# Shaping a nanobody against a sterol-binding protein

The starting design is a 125-residue nanobody that lays its CDR3 loop along a strand of its target, a sterol-binding protein from Actinospicaceae, and covers the neighboring helices. All structures and outcomes here are computed, not measured in an experiment.

Target: MATKDECAAALERLAAKMGGLDDDRRTRNNVERTVSCTVPDLAVAFHGRLKDARLLDVVSYDDVSLLPQAQIRLTIPSDDLPALVDGRLNFVQAWTSGRIKVGASVGDLFRLRKVF

Starting design: QVQLVESGGGSVQAGGSLRLSCAASGKITKRYVMGWFRQAPGKEREGVAALEVGNGNTYYADSVKGRFTVSLDNAKNTVYLQMNSLKPEDTALYYCAAFEKEGDDPNNEVYTLYWGQGTQVTVSA

Numbering is sequential along each chain, not by an antibody scheme, and residues belong to the binder unless marked as the target's. In CDR3, E109 and Y111 pair backbone to backbone with target A104 and V102, F99 and L113 rest on target W95, and E102 forms a salt bridge with target K101. CDR1 and CDR2 together cover target V106 and F110.

## The hydrophobic face

What does Y59T do in CDR2?

Prediction: Computed binding is essentially unchanged. Tyrosine lies against target V106, whereas the smaller threonine meets target F110, and E46 loses its salt bridge with target R113. One nonpolar contact may stand in for another. The starting design remains the running best.

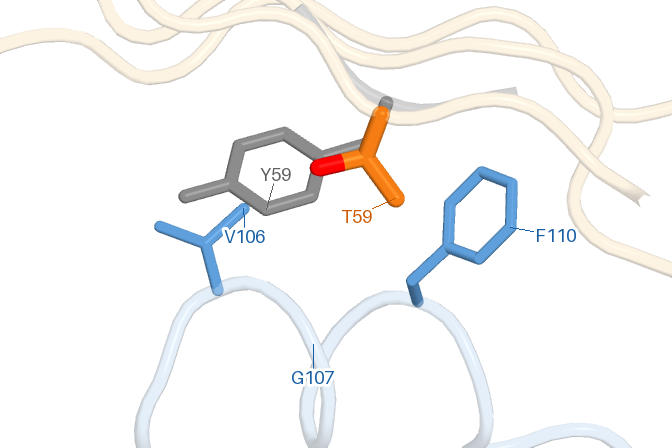
Y59T near target V106, G107 and F110, with the old side chain gray, the new one orange and target residues blue. Dashes in these pictures mark polar contacts in a single prediction; some don't hold up in repeat predictions, and the text doesn't count them.

How does L113Y fare in CDR3?

Prediction: It brings a large predicted loss. Leucine sits against target W95, but the tyrosine design cannot be placed reliably. A longer, rigid side chain with a polar tip may fit this spot poorly.

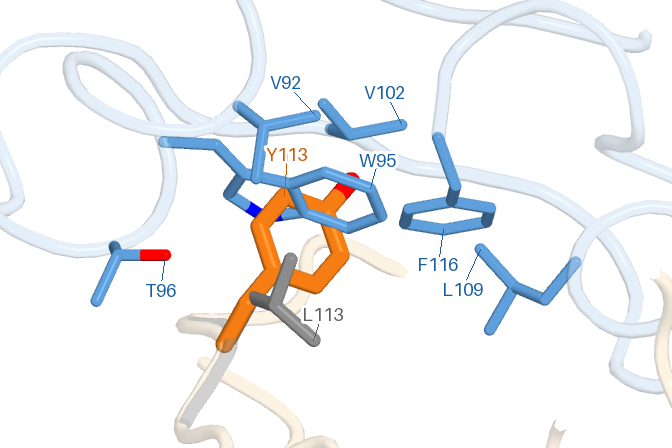
L113Y laid onto the earlier design's pose, near target V92, W95 and T96.

What follows from Y111W, also in CDR3?

Prediction: Modelled binding is improved, and this design becomes the running best. Tryptophan keeps tyrosine's backbone hydrogen bonds to target W95 and V102 and its contact with target L109. It also reaches target V106 and hydrogen-bonds to the backbone of target A104. The broader ring and its NH donor plausibly outweigh the loss of N107's backbone bond to target Q69.

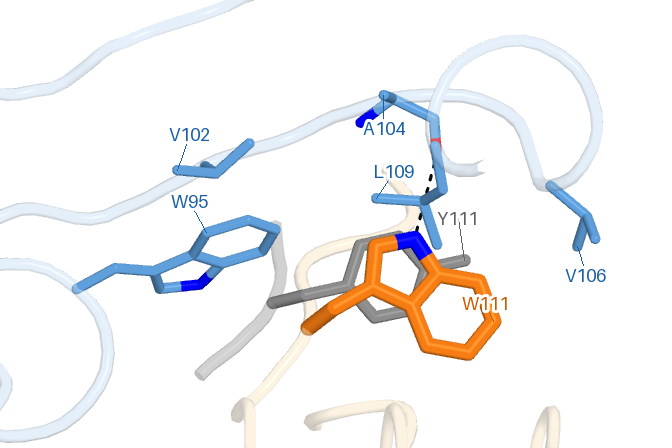
Y111W among target W95, V102, A104, V106 and L109.

## Behind the contact surface

What happens with M34L/N57K, in CDR1 and CDR2?

Prediction: The pair is computed to be favorable and joins W111 in the running best. Neither position holds a lasting contact with the target, before or after. N107 regains its bond to target Q69, perhaps an indirect effect, but the contacts do not show which mutation matters or why.

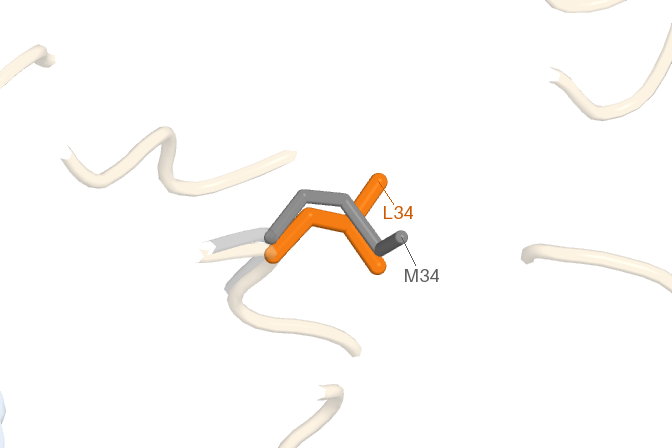
M34L, with no target residue close enough to be drawn.

## CDR3 and its CDR2 neighbors

How does the interface respond to E102S/W111Y?

Prediction: Expected binding is sharply reduced. Serine gives up the salt bridge with target K101, while tyrosine loses the contact with target V106 and the bond to target A104. Both changes could contribute.

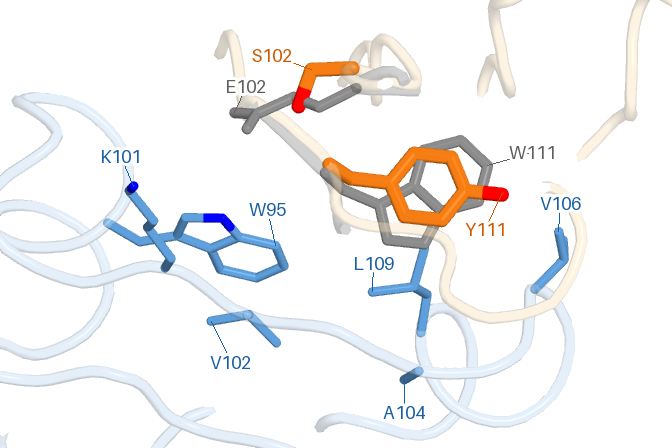
E102S/W111Y with target K101, A104, V106 and nearby residues.

What about E52Y/W111F?

Prediction: This design is computed to be strongly unfavorable. Position 52 lies against target V106 as either residue. Phenylalanine at 111 keeps the backbone bonds, but it has no side-chain donor for target A104 and falls short of target V106. That may explain the result, though E52Y could share the cost.

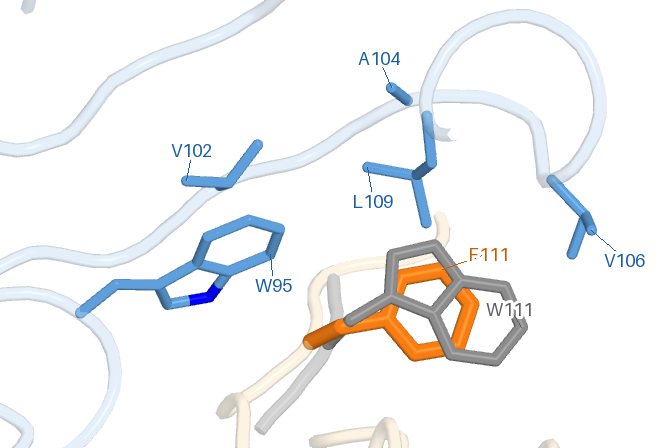
W111F beside target W95, V102, A104, V106 and L109.

Where does Y59D/L113R lead?

Prediction: The result is a large predicted loss. In the running best, Y59 covers target V106, G107 and F110, and L113 meets target W95 and T96. The new design has no dependable placement, so it is only an inference that charges suit these largely nonpolar patches poorly.

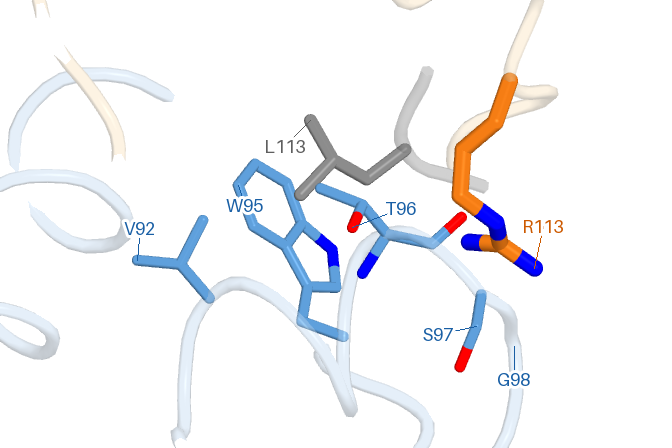
L113R near target V92, W95, T96, S97 and G98.

What is the effect of F99I/E102Q?

Prediction: Computed binding is greatly reduced. Phenylalanine spans target W95 and L109, whereas the shorter isoleucine reaches only the former. Neutral glutamine cannot keep the salt bridge with target K101. The two effects cannot be separated here.

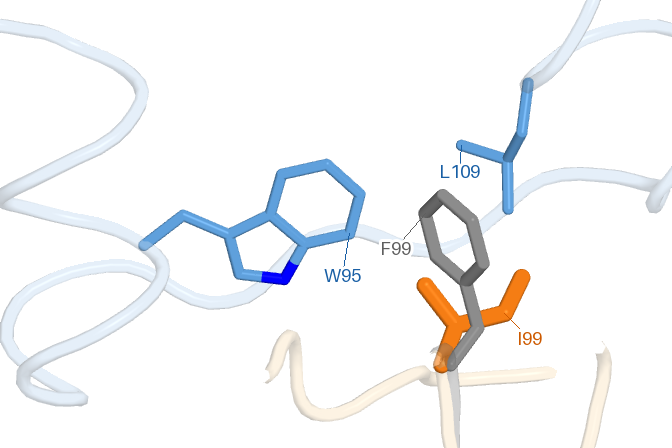
F99I beside target W95 and L109.

How does W111L compare with the running best?

Prediction: On its own, it causes a large predicted loss. Leucine keeps the backbone bonds and leans on target W95, but loses tryptophan's contacts with target A104, V106 and L109. Elsewhere, N107 gains a backbone bond to target R73, while E52, Y59 and E102 part from target V106, F110 and K101, respectively. The large ring may therefore help seat the surrounding interface.

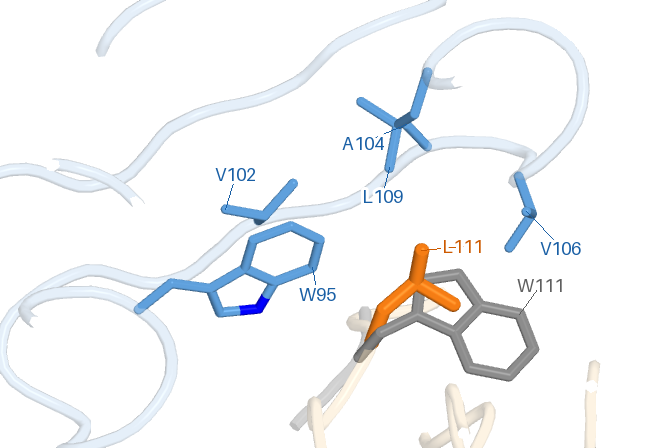
W111L among target W95, V102, A104, V106 and L109.

What comes of E52L/L113F?

Prediction: The combination is computed to be highly unfavorable. Position 52 stays against target V106, and phenylalanine at 113 adds target V92 and F116 to leucine's contacts. V110 settles against target K101, while Y59 leaves target F110. These contacts do not readily explain the outcome, although extra bulk might shift how the binder sits.

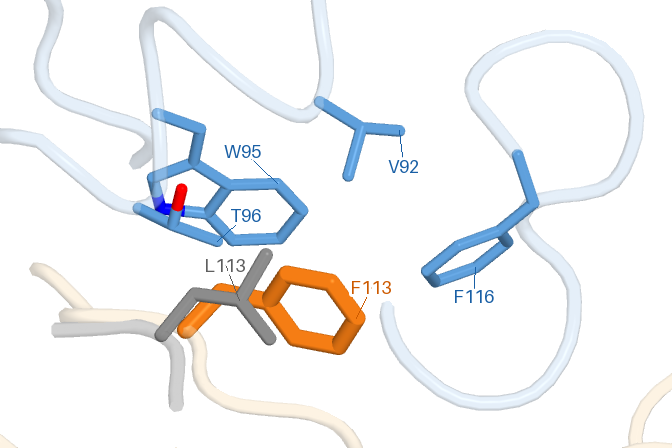
L113F with target V92, W95, T96 and F116.

## The CDR1 and CDR2 edge

What does Y32F/E52V change?

Prediction: It yields a predicted gain, and both mutations enter the running best. Position 32 has no stable target contact in either form, and valine at 52 only grazes target V106, against which glutamate rests. Removing a charge beside a nonpolar patch may help, but the designs containing E52Y and E52L remove it too. Their accompanying mutations or larger side chains could account for the difference, and neither mutation here can be credited alone.

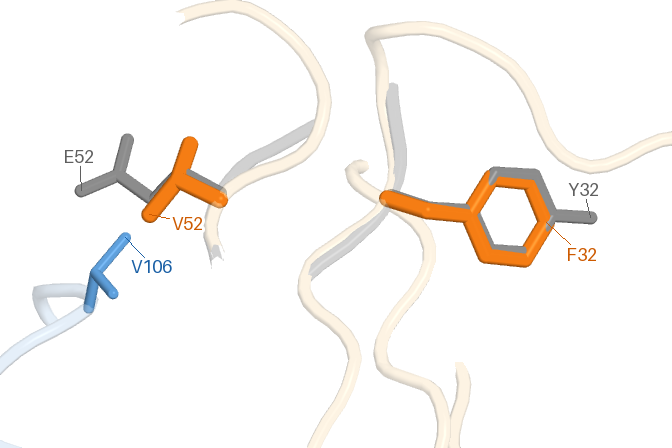
Y32F/E52V, shown with target V106.

## Around target W95

How does F99I/L113R turn out?

Prediction: Modelled binding is steeply reduced. In the running best, F99 touches target W95 and L109, and L113 touches target V92, W95 and T96. No trustworthy arrangement emerges for the new design, perhaps because this hydrophobic cluster loses a ring and acquires a charge.

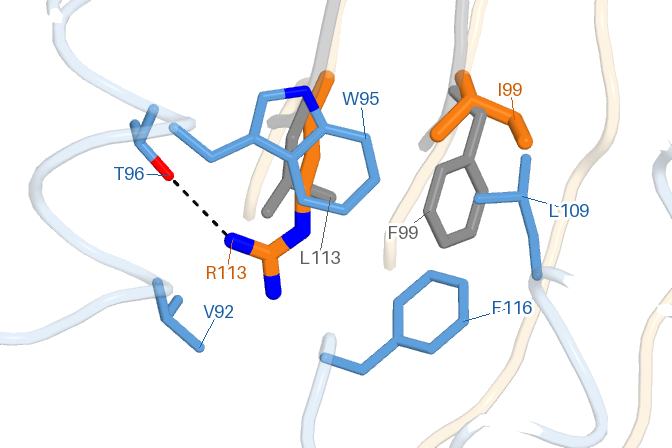
F99I/L113R near target V92, W95, T96 and L109.

And F99V/L113M, at the same positions?

Prediction: The predicted loss is large. Valine keeps target W95 but loses target L109. Methionine also keeps target W95, trading target V92 and T96 for target F116, and V110 moves against target K101. Both new residues are nonpolar, which suggests that shape matters as well as hydrophobicity.

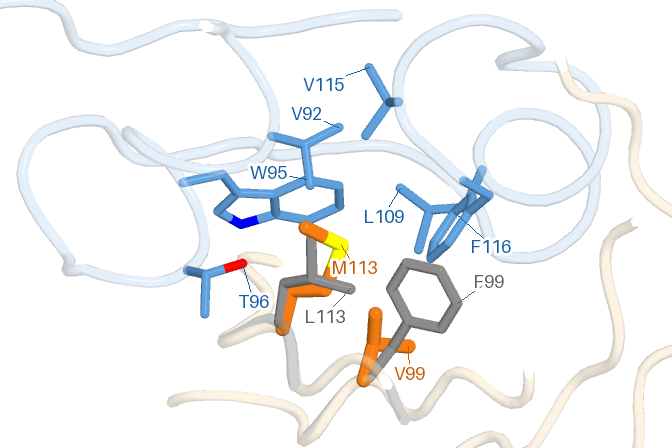
F99V/L113M with target V92, W95, T96, L109 and F116.

What results from F99V/V110I?

Prediction: It is computed to be unfavorable, though less so than the preceding design. Here valine at 99 retains both target W95 and L109, and position 110 only brushes target K101, V102 and G103 as either residue. The contacts leave the result unexplained, but valine may cover the same partners less fully than a ring does.

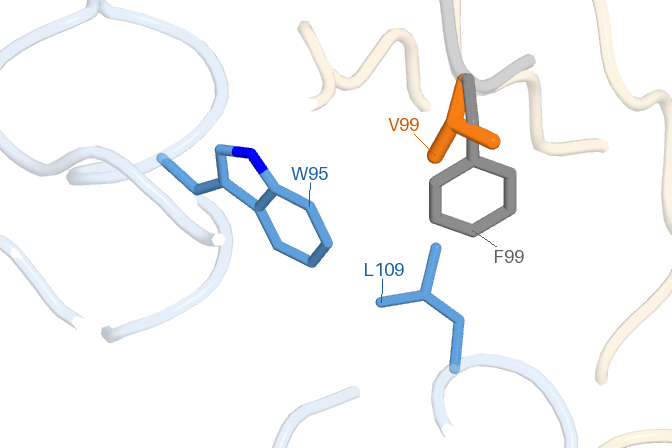
F99V beside target W95 and L109.

What does W111Y do by itself?

Prediction: Expected binding is reduced. Tyrosine preserves the backbone bonds and the contact with target L109 but lets go of target A104 and V106. A new salt bridge from E44 to target R113 apparently does not compensate. The larger predicted loss for E102S/W111Y suggests that E102 contributes too, although that design has a different parent.

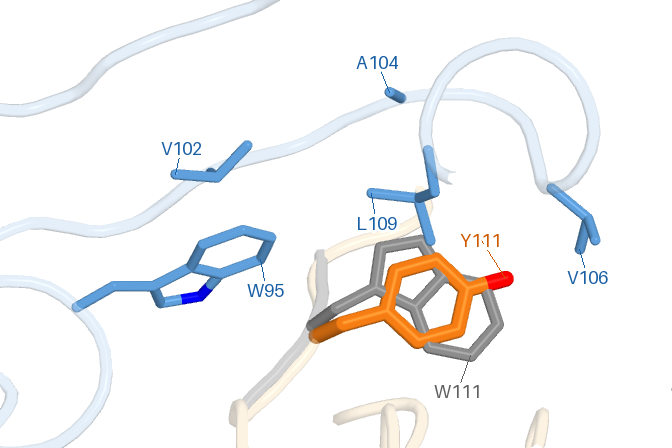
W111Y among target W95, V102, A104, V106 and L109.

How does L113R fare alone?

Prediction: It is computed to be very unfavorable. Leucine nestles against target V92, W95 and T96, whereas the arginine design finds no convincing position on the target. This mutation is thus enough to reproduce the behavior of both pairs containing it, probably because a long, charged side chain is costly to bury here.

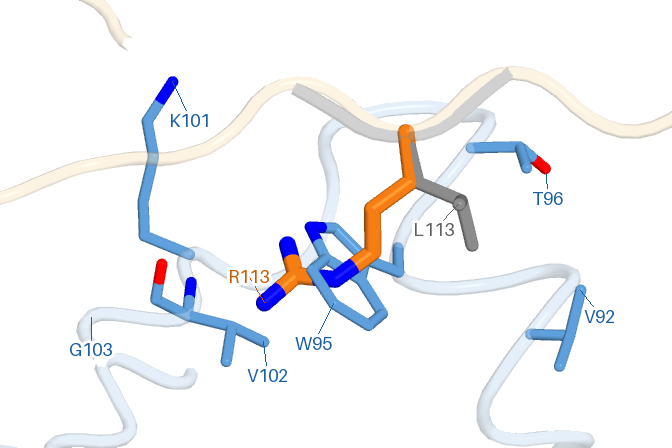
L113R laid onto the earlier design's pose, near target V92, W95, T96 and K101.

## The whole interface

The best design overall carries Y32F/M34L/E52V/N57K/Y111W. It shows a large predicted gain over the start, and its interface is modelled with confidence.

Final design: QVQLVESGGGSVQAGGSLRLSCAASGKITKRFVLGWFRQAPGKEREGVAALVVGNGKTYYADSVKGRFTVSLDNAKNTVYLQMNSLKPEDTALYYCAAFEKEGDDPNNEVWTLYWGQGTQVTVSA

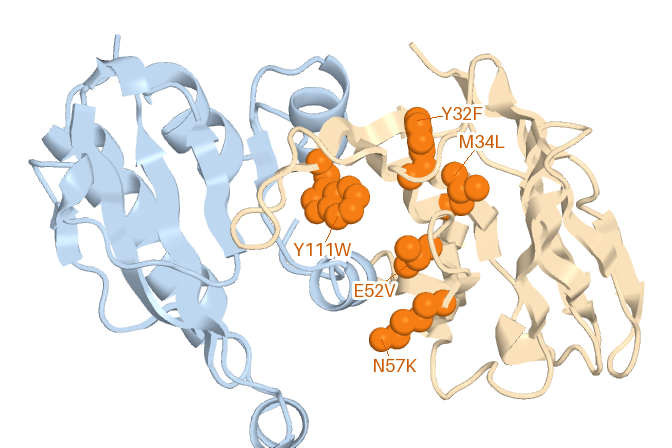
The final complex, with the target pale blue, the binder pale orange and side chains that differ from the start as orange spheres.

The predictions favor a CDR3 that pairs its backbone with target V102 and A104 and carries tryptophan at 111, where one side chain both covers target V106 and L109 and donates a hydrogen bond. They also favor leucine at 113, against target V92, W95 and T96.

On evidence from paired mutations only, they favor phenylalanine at 99 across target W95 and L109, and glutamate at 102 opposite target K101. V33, A50 and Y59 cover the patch around target V106 and F110, with threonine tolerated at 59 in the starting design. Y32F/E52V and M34L/N57K are favored as pairs, despite little direct contact.

The predictions argue against a smaller residue at 111 and against arginine or tyrosine at 113. Less directly, they discourage phenylalanine or methionine at 113, a small branched residue at 99, and removing the charge at 102.